# An antibody Fv against an archaeal HicB antitoxin

The target is an archaeal HicB family antitoxin from a type II toxin-antitoxin system.

Target sequence: MRSFLVSIQKEDKFFVARCPELGVTSQGKTLEEAQTNIKEAIELYIESFGEDLPREISKPFWTTVEVAHA

Starting Fv, numbered sequentially along each chain: VH: QVQLVQSGAEVKKPGSSVKVSCKASGYGFTYDVLSWVRQAPGQGLEYLGYIFPDNGRANYNDKFKGRVTITADKSTSTAYMELSSLRSEDTAVYYCARNGSDGDGRGLEVWGQGTMVTVSS VL: DVVMTQSPLSLPVTLGQPASISCRSSQSLLSSSGNTYLYWFQQRPGQSPRRLIYKVSNRASGVPDRFSGSGSGTDFTLKISRVEAEDVGVYYCMQARRNPRTFGQGTKLEIK

Backbone model:
């Protein structure tokens, strides 16, 4: 079992899911569809190219930072 | 409106190559896997392969190993399928198709109009 | 490769009557994540294929409810409850469980 970091953002009328480690992107009309689609896209990627995956050293995480701006 | 618009018909001689384009509009080009499928006259559908446009990685049907190259140009939102060493049995309509966005990441929801490639001596 | 076998290959049907198309795969299309990757497409003469059904039983947007899909594992069925003139064309099943994706031979539906 391996974890991949995914971000999901609404862009126009679609939720866009992106996995930066693999360079895989998917979309859905709802958040839930986008989550399903990115999982399926990652699974397809692994089925096709899984032997090229780099070794997972530690689980990745996202964070946000706030900065002042004009 | 999501659309896939393909390049025009081509007539080729055996042994040459053809490169078919597929321009996407109405969605983010890098957001979905793009596939290529062909259909010989009066025959069924045959899958050639697909590409992840964001990372540029392509997977091919081994039947065409070494003859098919699928690429994507993010700057023009255009995918390409190149078939080399053409034979008469490569005469077919070539389609591009995009995966679905409706909770299905593997189906072929949106299809291009097709590009007729005729290989004749 | 996963072999997809359709029957019948030719399907003459009287307008208003039901139609049924069988598709069998040489391997299970069930994934470890619980999805079954079986699809149905319609191709009218001179047109690109159109997705009708995704993941066995889900109708694509804009597909009339007279079309339904069912099945599991290796055996799948597309049904049309009442055939209309616009339903003439060739129907294909496709699997997307294994690379490469593969299609059935097609079933030509025609009005008799």
């Amino acid at each position: 079992m391996r974890s991949f970091l995914v971000s999901i953002q609404k862009e126009d009328k679609f939720f866009v899911a992106r996995c930066p480690e693999l360079g895989v992107t998917s979309q859905g009309k709802t958040l839930e569809e986008a989550q399903t689609n990115i999982k399926e896209a990652i699974e397809l990627y692994i089925e096709s190219f899984g032997e090229d995956l780099p070794r997972e050293i530690s689980k990745p995480f996202w964070t946000t930072v706030e900065v002042a701006h004009a | 409106q999501v659309q896939l618009v393909q390049s025009g018909a081509e007539v080729k001689k055996p042994g040459s190559s053809v490169k078919v384009s597929c321009k996407a509009s109405g969605y983010g080009f890098t957001y979905d896997v793009l596939s290529w499928v062909r259909q010989a006259p009066g025959q069924g559908l045959e899958y050639l392969g697909y590409i992840f446009p964001d990372n540029g990685r392509a997977n091919y049907n081994d039947k065409f190993k070494g003859r098919v190259t699928i690429t994507a140009d993010k700057s023009t939102s255009t995918a390409y399928m190149e078939l080399s060493s053409l034979r008469s049995e490569d005469t077919a309509v070539y389609y591009c198709a995009r995966n679905g966005s409706d909770g299905d990441g593997r189906g072929l929801e949106v299809w291009g109009q097709g590009t007729m490639v005729t290989v004749s001596s | 490769d996963v072999v997809m076998t359709q029957s019948p290959l030719s399907l003459p049907v009287t307008l208003g009557q039901p139609a049924s198309i069988s598709c069998r795969s040489s391997q299970s299309l069930l994934s470890s994540s619980g999805n079954t990757y079986l699809y149905w497409f319609q191709q009218r003469p001179g047109q690109s294929p159109r997705r009708l059904i995704y993941k066995v039983s889900n109708r694509a947007s804009g597909v009339p409810d007279r079309f339904s899909g069912s099945g599991s594992g290796t055996d799948f069925t597309l049904k049309i409850s009442r055939v209309e003139a616009e339903d003439v064309g060739v129907y294909y099943c496709m699997q997307a469980r294994r690379n490469p994706r593969t299609f059935g031979q097609g079933t030509k539906l025609e009005i008799k």

All structures and binding outcomes here are computed predictions, not measurements.

## Step 1: heavy p.Asn55His

The heavy p.Asn55His variant is predicted to perform worse than the starting design. Asn55, in CDR-H2, hydrogen-bonds to the backbone of target Leu22 and Gly23 and rests against Gly23. With histidine, the Fv cannot be placed reliably. The ring may be too bulky to stand in for the amide so close to the main chain.

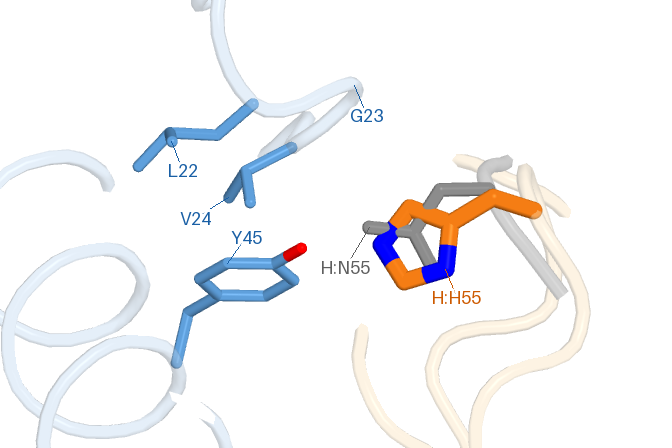
Heavy p.Asn55His near target Leu22 and Gly23, with the old side chain gray, the new one orange and target residues blue. Throughout, dashed lines are the polar contacts of just the one model drawn; the text counts only contacts that most of the models share.

## Step 2: heavy p.Thr30Phe and p.Val33Trp

The binder takes heavy p.Thr30Phe and p.Val33Trp, with no net effect on predicted binding. In CDR-H1, Phe30 finds no steady partner, while Trp33 packs against target Leu44, which valine only grazes. Heavy Tyr27 reaches target Asp12 and Phe14, but heavy Asp32 lets go of target Gln27, so gains and losses may cancel. Neither swap is kept.

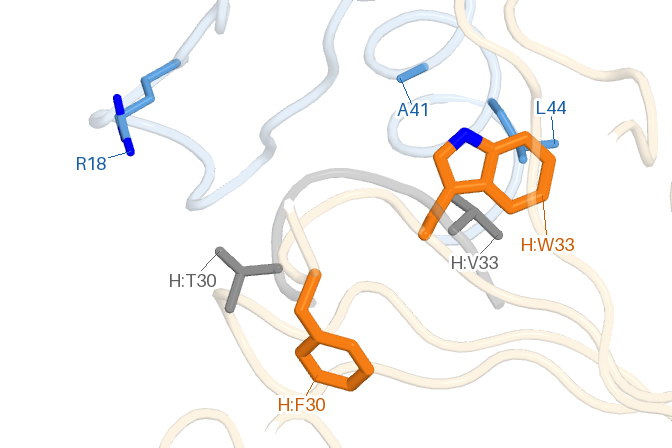
Heavy p.Val33Trp and p.Thr30Phe with target Arg18, Ala41 and Leu44.

## Step 3: heavy p.Asp32Leu and p.Arg57Val

Pairing heavy p.Asp32Leu with p.Arg57Val is a predicted loss for binding. Asp32 hydrogen-bonds to target Gln27. Arg57 lies across target Tyr45 and Phe49, bonding to the tyrosine and forming a salt bridge with target Asp52. Aliphatic replacements cannot make these polar links, and no convincing complex emerges. Either swap could be responsible.

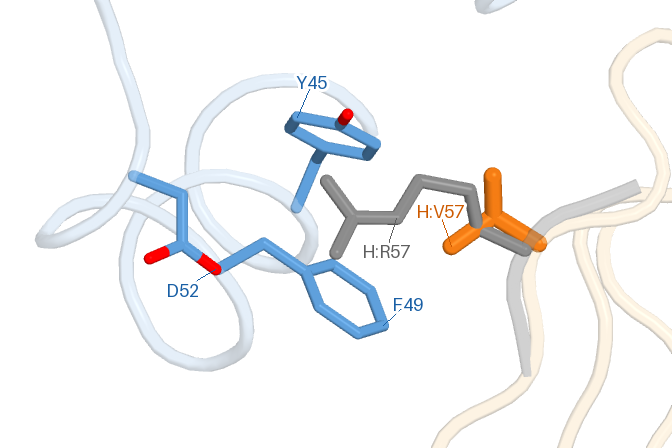
Heavy p.Arg57Val with target Tyr45, Phe49 and Asp52.

## Step 4: heavy p.Asn59Val and light p.Asn35Pro

Heavy p.Asn59Val with light p.Asn35Pro is modelled on par with the best design so far, still the start. Heavy Val59 extends the packing on target Ser48 to Phe49, while light Pro35 gives up a hydrogen bond to target Glu40. It looks like an even trade.

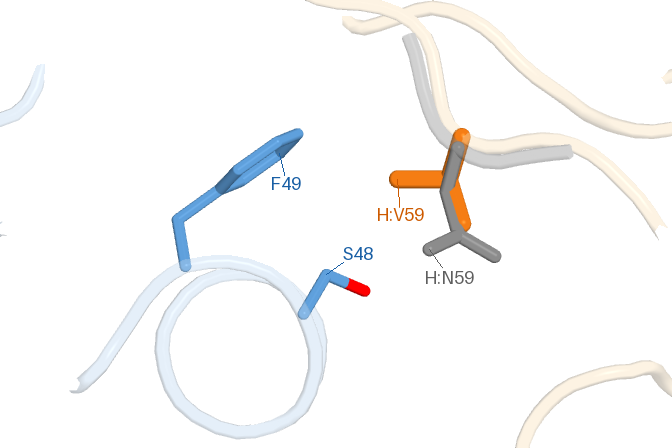
Heavy p.Asn59Val beside target Ser48 and Phe49.

## Step 5: heavy p.Phe52Asn and p.Gly105Arg

With heavy p.Phe52Asn and p.Gly105Arg, computed binding stays about level. Phe52 sits in a hydrophobic patch of target Val24, Ala41, Leu44, Tyr45 and Phe49, and asparagine exchanges that for a hydrogen bond to the target Gly23 backbone. In CDR-H3, Arg105 adds packing against target Asn37 and Glu40, which may compensate. The pair is dropped.

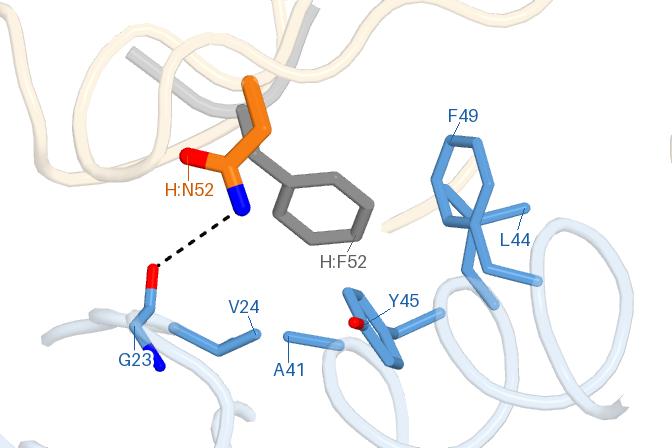
Heavy p.Phe52Asn with target Gly23, Val24, Leu44, Tyr45 and Phe49.

## Step 6: heavy p.Asp32His and p.Ala58Met

Heavy p.Asp32His plus p.Ala58Met is binding-neutral in the prediction and is not kept. Histidine preserves both the hydrogen bond and the packing with target Gln27, suggesting that a negative charge is unnecessary here. Met58, like alanine, only skims target Phe49.

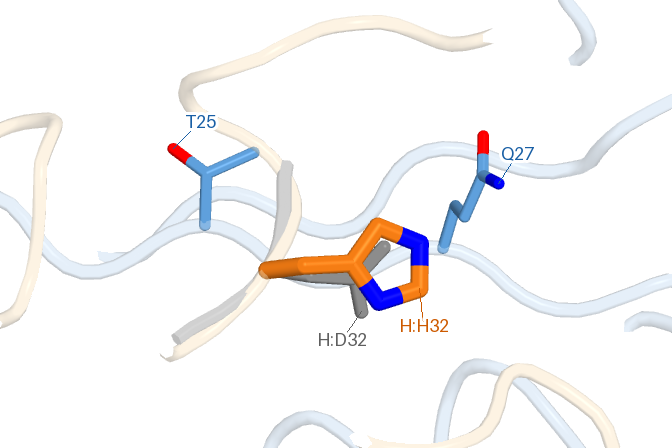
Heavy p.Asp32His with target Thr25 and Gln27.

## Step 7: heavy p.Ser101Thr and light p.Ser33Asp

The variant with heavy p.Ser101Thr and light p.Ser33Asp is expected to perform much like the start. Heavy Thr101 gains packing on target Phe14 and Gln27 and a main-chain bond to target Lys29. Light Asp33, however, brings a carboxylate near target Glu40 and Glu43, and the salt bridges to target Glu47 disappear as heavy Arg106 switches to Glu43. Poorer electrostatics may offset the closer fit.

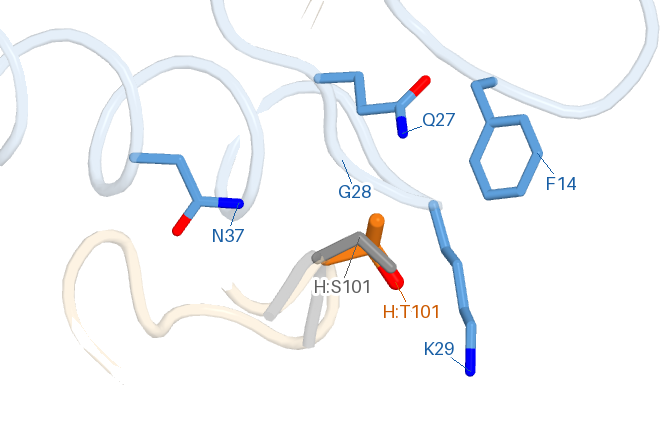
Heavy p.Ser101Thr with target Phe14, Gln27 and Lys29.

## Step 8: heavy p.Asp54Asn and p.Arg57Lys

CDR-H2 takes heavy p.Asp54Asn and p.Arg57Lys, and no net change in modelled binding follows. Position 54 moves its hydrogen bond from target Thr25 to the Gly23 backbone. Lys57 still lies on target Tyr45 and Phe49 but loses arginine's hydrogen bond and salt bridge, hinting that the packing matters more. The start stands.

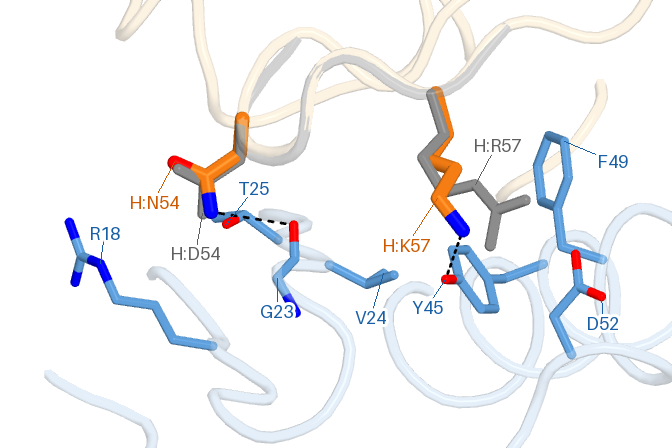
Heavy p.Arg57Lys and p.Asp54Asn with target Gly23, Thr25, Tyr45, Phe49 and Asp52.

## Step 9: heavy p.Arg57Glu and p.Asp102Asn

Heavy p.Arg57Glu with p.Asp102Asn is predicted to be binding-neutral and is set aside. Reversing the charge removes the bridge to target Asp52, yet Glu57 still covers target Tyr45 and Phe49 and bonds to the tyrosine. Heavy position 102 stays peripheral. Since arginine, lysine and glutamate all serve at 57, reach probably counts for more than charge.

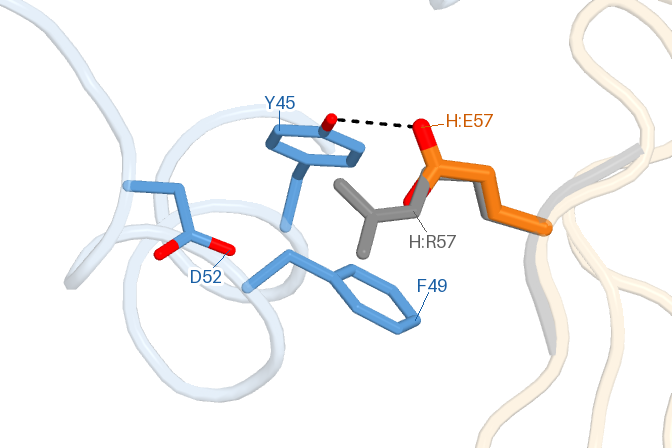
Heavy p.Arg57Glu with target Tyr45, Phe49 and Asp52.

## Step 10: heavy p.Tyr50Arg and p.Arg98Lys

Heavy p.Tyr50Arg with p.Arg98Lys is computed to perform on par with the start, which stays. Arg50 reproduces tyrosine's packing on target Leu44 and hydrogen bond to Ser48, plausibly because both have a nonpolar body and a polar tip. Heavy Lys98 has no lasting contact. Elsewhere, heavy Asn59 gains a bond to the target Ser48 backbone, while light Arg97 loses its bridge to target Glu47.

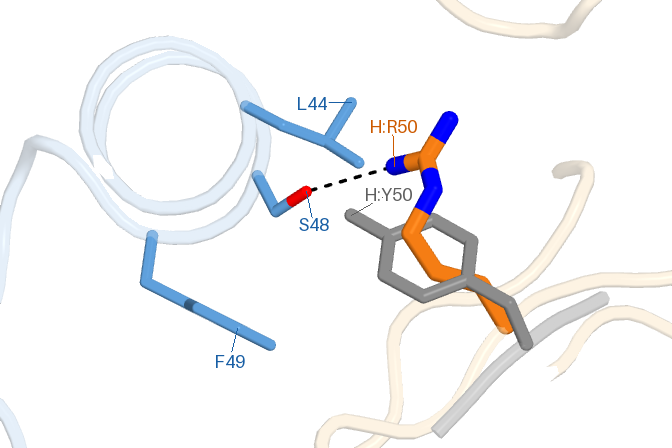
Heavy p.Tyr50Arg with target Leu44, Ser48 and Phe49.

## Step 11: heavy p.Phe52His and p.Gly105Thr

Introducing heavy p.Phe52His and p.Gly105Thr leaves predicted binding about the same. His52 retains only target Val24 from the hydrophobic patch, and Thr105 trades a backbone bond to target Glu40 for packing on Asn37. The contacts do not explain why this thinner interface fares no worse. Neither swap is kept.

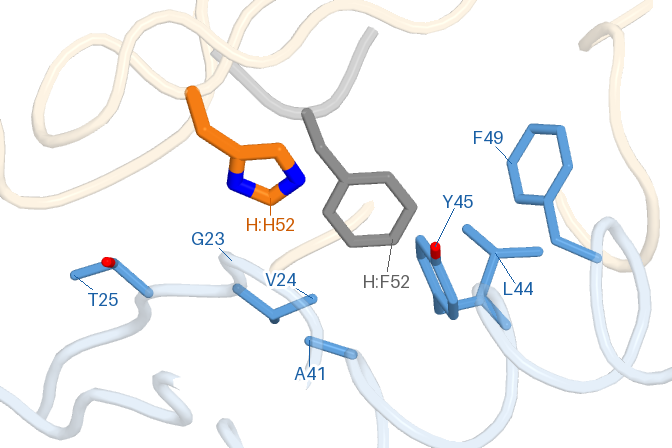
Heavy p.Phe52His with target Val24, Leu44, Tyr45 and Phe49.

## Step 12: heavy p.Asp32Phe and light p.Arg101Phe

Heavy p.Asp32Phe with light p.Arg101Phe is a predicted gain for binding and becomes the best design so far. Heavy Phe32 lies against target Gln27 without the old hydrogen bond. Light Phe101, in CDR-L3, packs on target Leu44, which arginine hardly reaches. CDR-H3 also rearranges its backbone bonds to target Asn37 and Glu40. Rings are probably cheaper to bury here than charges, though neither swap can be credited alone.

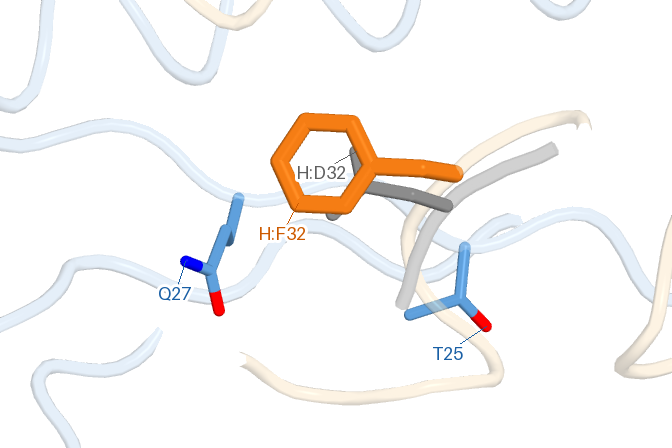
Heavy p.Asp32Phe with target Thr25 and Gln27.

## Step 13: heavy p.Tyr31Phe and light p.Ser33Asp

Heavy p.Tyr31Phe with light p.Ser33Asp is predicted to perform worse than the best design so far. Heavy Phe31 keeps its packing on the target strands but lacks the hydroxyl that bonds to target Glu11 and Arg18. Light Asp33 again sets its charge beside target Glu43. The lost bonds, the repulsion or both could account for the drop.

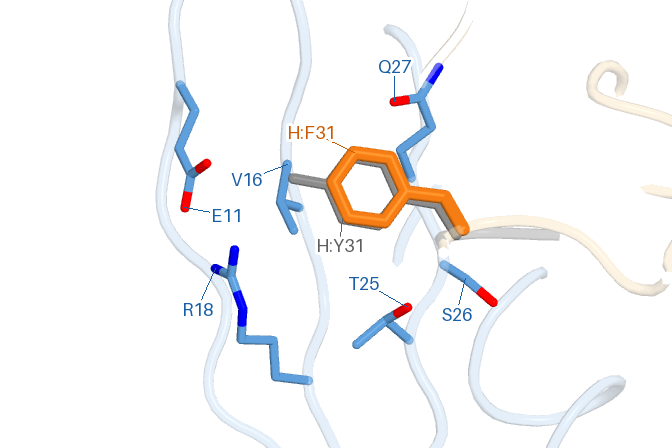
Heavy p.Tyr31Phe with target Glu11, Val16, Arg18 and Thr25.

## Step 14: heavy p.Val33Ile

The binder takes heavy p.Val33Ile, and modelled binding improves, so the swap is carried forward. Direct contact does not explain it, as isoleucine only brushes target Leu44, where valine packs in this background. The effect may be indirect: heavy Gly105 regains its backbone bond to target Glu40 and light Ser33 bonds to target Glu43, although light Tyr37 loses its bond to Glu40.

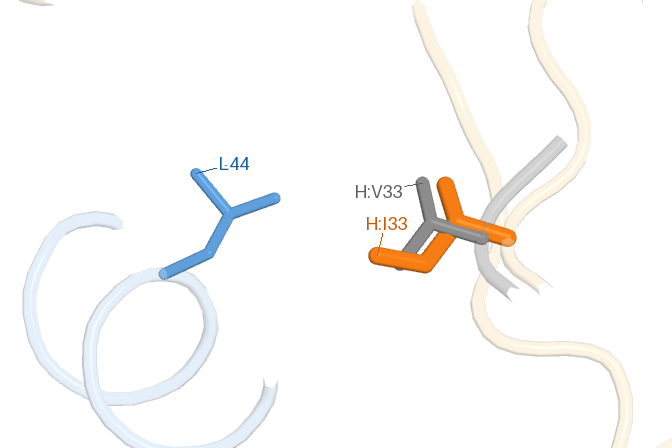
Heavy p.Val33Ile beside target Leu44.

## Step 15: heavy p.Gly105Pro

Heavy p.Gly105Pro is computed to be binding-neutral and is not adopted at this step. Proline has no amide hydrogen, and the backbone bond to target Glu40 gives way to ring packing on Glu40 and Ala41. That packing may just balance the lost bond and looser contacts at heavy Tyr31, light Ser33 and light Tyr37.

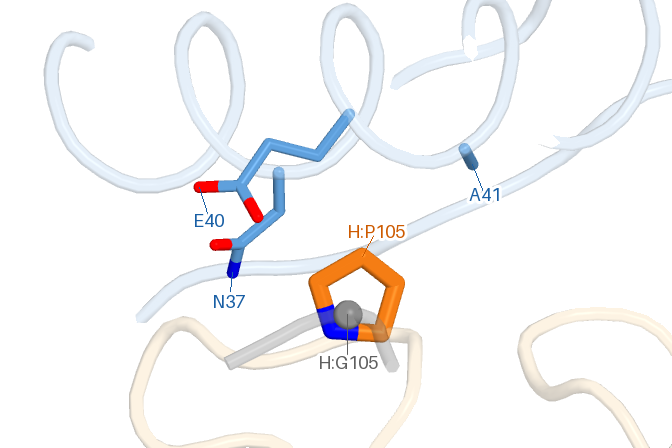
Heavy p.Gly105Pro with target Asn37, Glu40 and Ala41.

## Step 16: heavy p.Tyr31His and p.Gly105Pro

The heavy p.Tyr31His and p.Gly105Pro variant is predicted to outperform the best design so far, and both swaps are kept. His31 gives up the bond to target Glu11 but stays against target Val16, Thr25 and Gln27, and now hydrogen-bonds to Gln27. Pro105 packs as before, while light Phe101 slips off target Leu44. Proline alone is neutral, so the gain points to histidine, at least alongside Pro105. It may supply the polar partner for Gln27 that heavy Phe32 cannot.

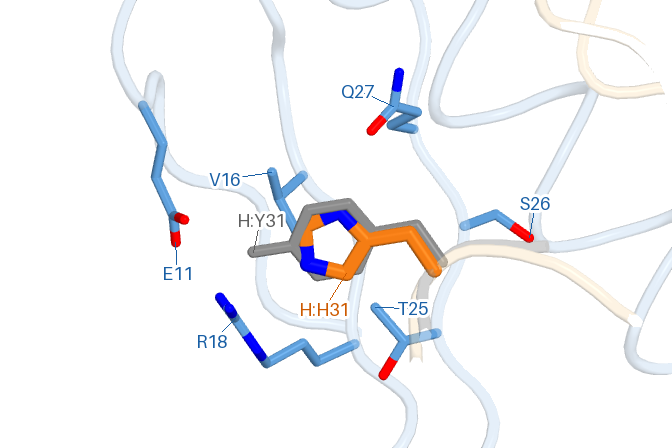
Heavy p.Tyr31His with target Glu11, Val16, Thr25 and Gln27.

## Step 17: heavy p.Thr30Ser and p.Asp54Leu

With heavy p.Thr30Ser and p.Asp54Leu, predicted binding is impaired. Position 30 remains marginal. Leu54 still touches target Gly23 but cannot hydrogen-bond to Thr25, and neighbouring heavy Asn55 loses its main-chain bond to Gly23. Given the tolerance for asparagine at 54, this strand seems to prefer a small polar partner, though the swaps are not separated.

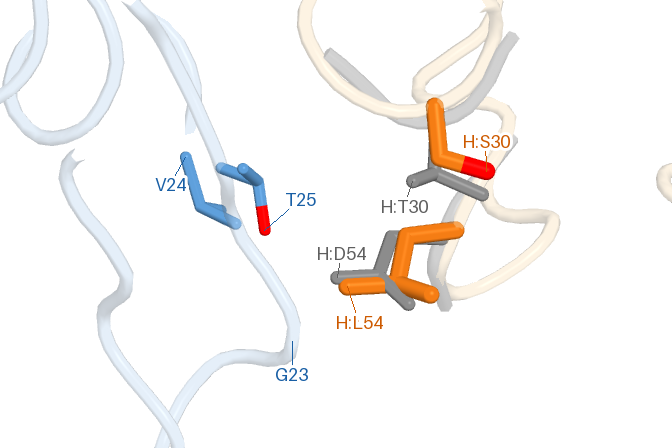
Heavy p.Asp54Leu and p.Thr30Ser with target Gly23, Val24 and Thr25.

## Step 18: heavy p.His31Tyr and p.Phe32His

Heavy p.His31Tyr with p.Phe32His is a loss for modelled binding. Tyr31 bonds to target Glu11 and Arg18 again but leaves Gln27, whose hydrogen bond passes to heavy His32. Heavy Asn55 also loses its main-chain bond to target Gly23. Extra hydrogen bonds apparently do not make up for changing the pair of rings at Gln27.

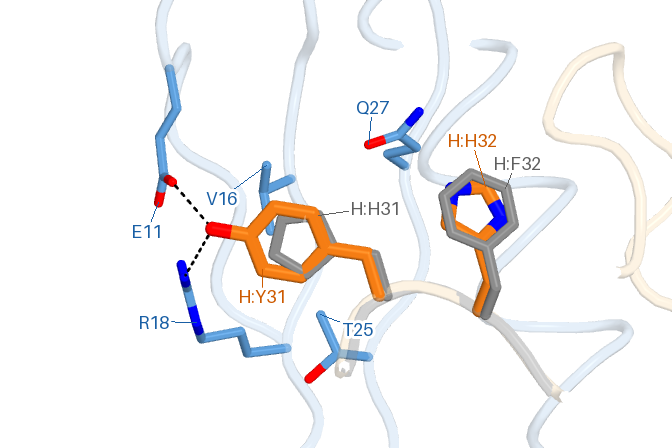
Heavy p.His31Tyr and p.Phe32His with target Glu11, Arg18 and Gln27.

## The final design

The best design overall comes from step 16 and carries heavy p.Tyr31His, p.Asp32Phe, p.Val33Ile and p.Gly105Pro with light p.Arg101Phe. It is predicted to bind far better than the start, with moderate confidence in the modelled interface.

Final sequence: VH: QVQLVQSGAEVKKPGSSVKVSCKASGYGFTHFILSWVRQAPGQGLEYLGYIFPDNGRANYNDKFKGRVTITADKSTSTAYMELSSLRSEDTAVYYCARNGSDGDPRGLEVWGQGTMVTVSS VL: DVVMTQSPLSLPVTLGQPASISCRSSQSLLSSSGNTYLYWFQQRPGQSPRRLIYKVSNRASGVPDRFSGSGSGTDFTLKISRVEAEDVGVYYCMQARRNPFTFGQGTKLEIK

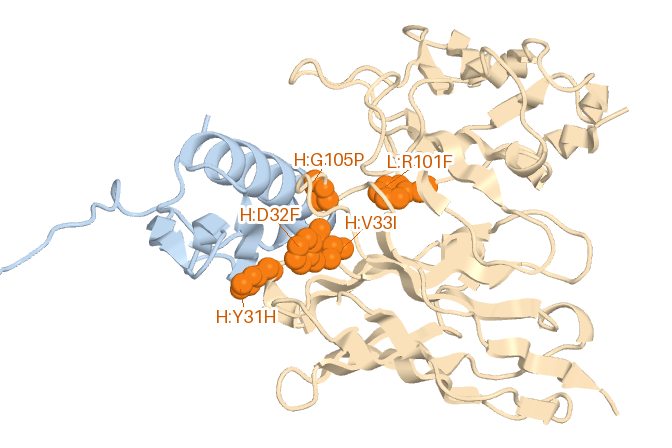
The final complex, with the target pale blue, the binder pale orange and side chains that differ from the start as orange spheres.

## What this target wants from a binder

Over target Val16, Thr25 and Gln27, the predictions favor a compact hydrogen-bonding ring at heavy 31 beside a nonpolar ring at heavy 32. They also favor isoleucine at heavy 33, for no clear direct reason. Heavy Phe32 and light Phe101 are supported as a pair, and heavy Pro105 is tolerated with no benefit shown alone.

Along target Leu22 to Thr25, they favor small polar side chains at heavy 54 and 55. The patch around target Leu44, Tyr45, Ser48 and Phe49 suits a large side chain with a polar tip at heavy 50 and a long one at heavy 57. Heavy Phe52 covers this patch too, though it can be replaced in paired swaps. The acidic part of the helix is met by basic residues, with light Lys55 at target Glu40, and heavy Arg106 and light Arg97 at target Glu47.

The predictions argue against histidine at heavy 55. Less firmly, because these swaps come in pairs, they disfavor leucine at heavy 54, phenylalanine at heavy 31, heavy Leu32 combined with Val57, and an acid at light 33 facing the target's glutamates.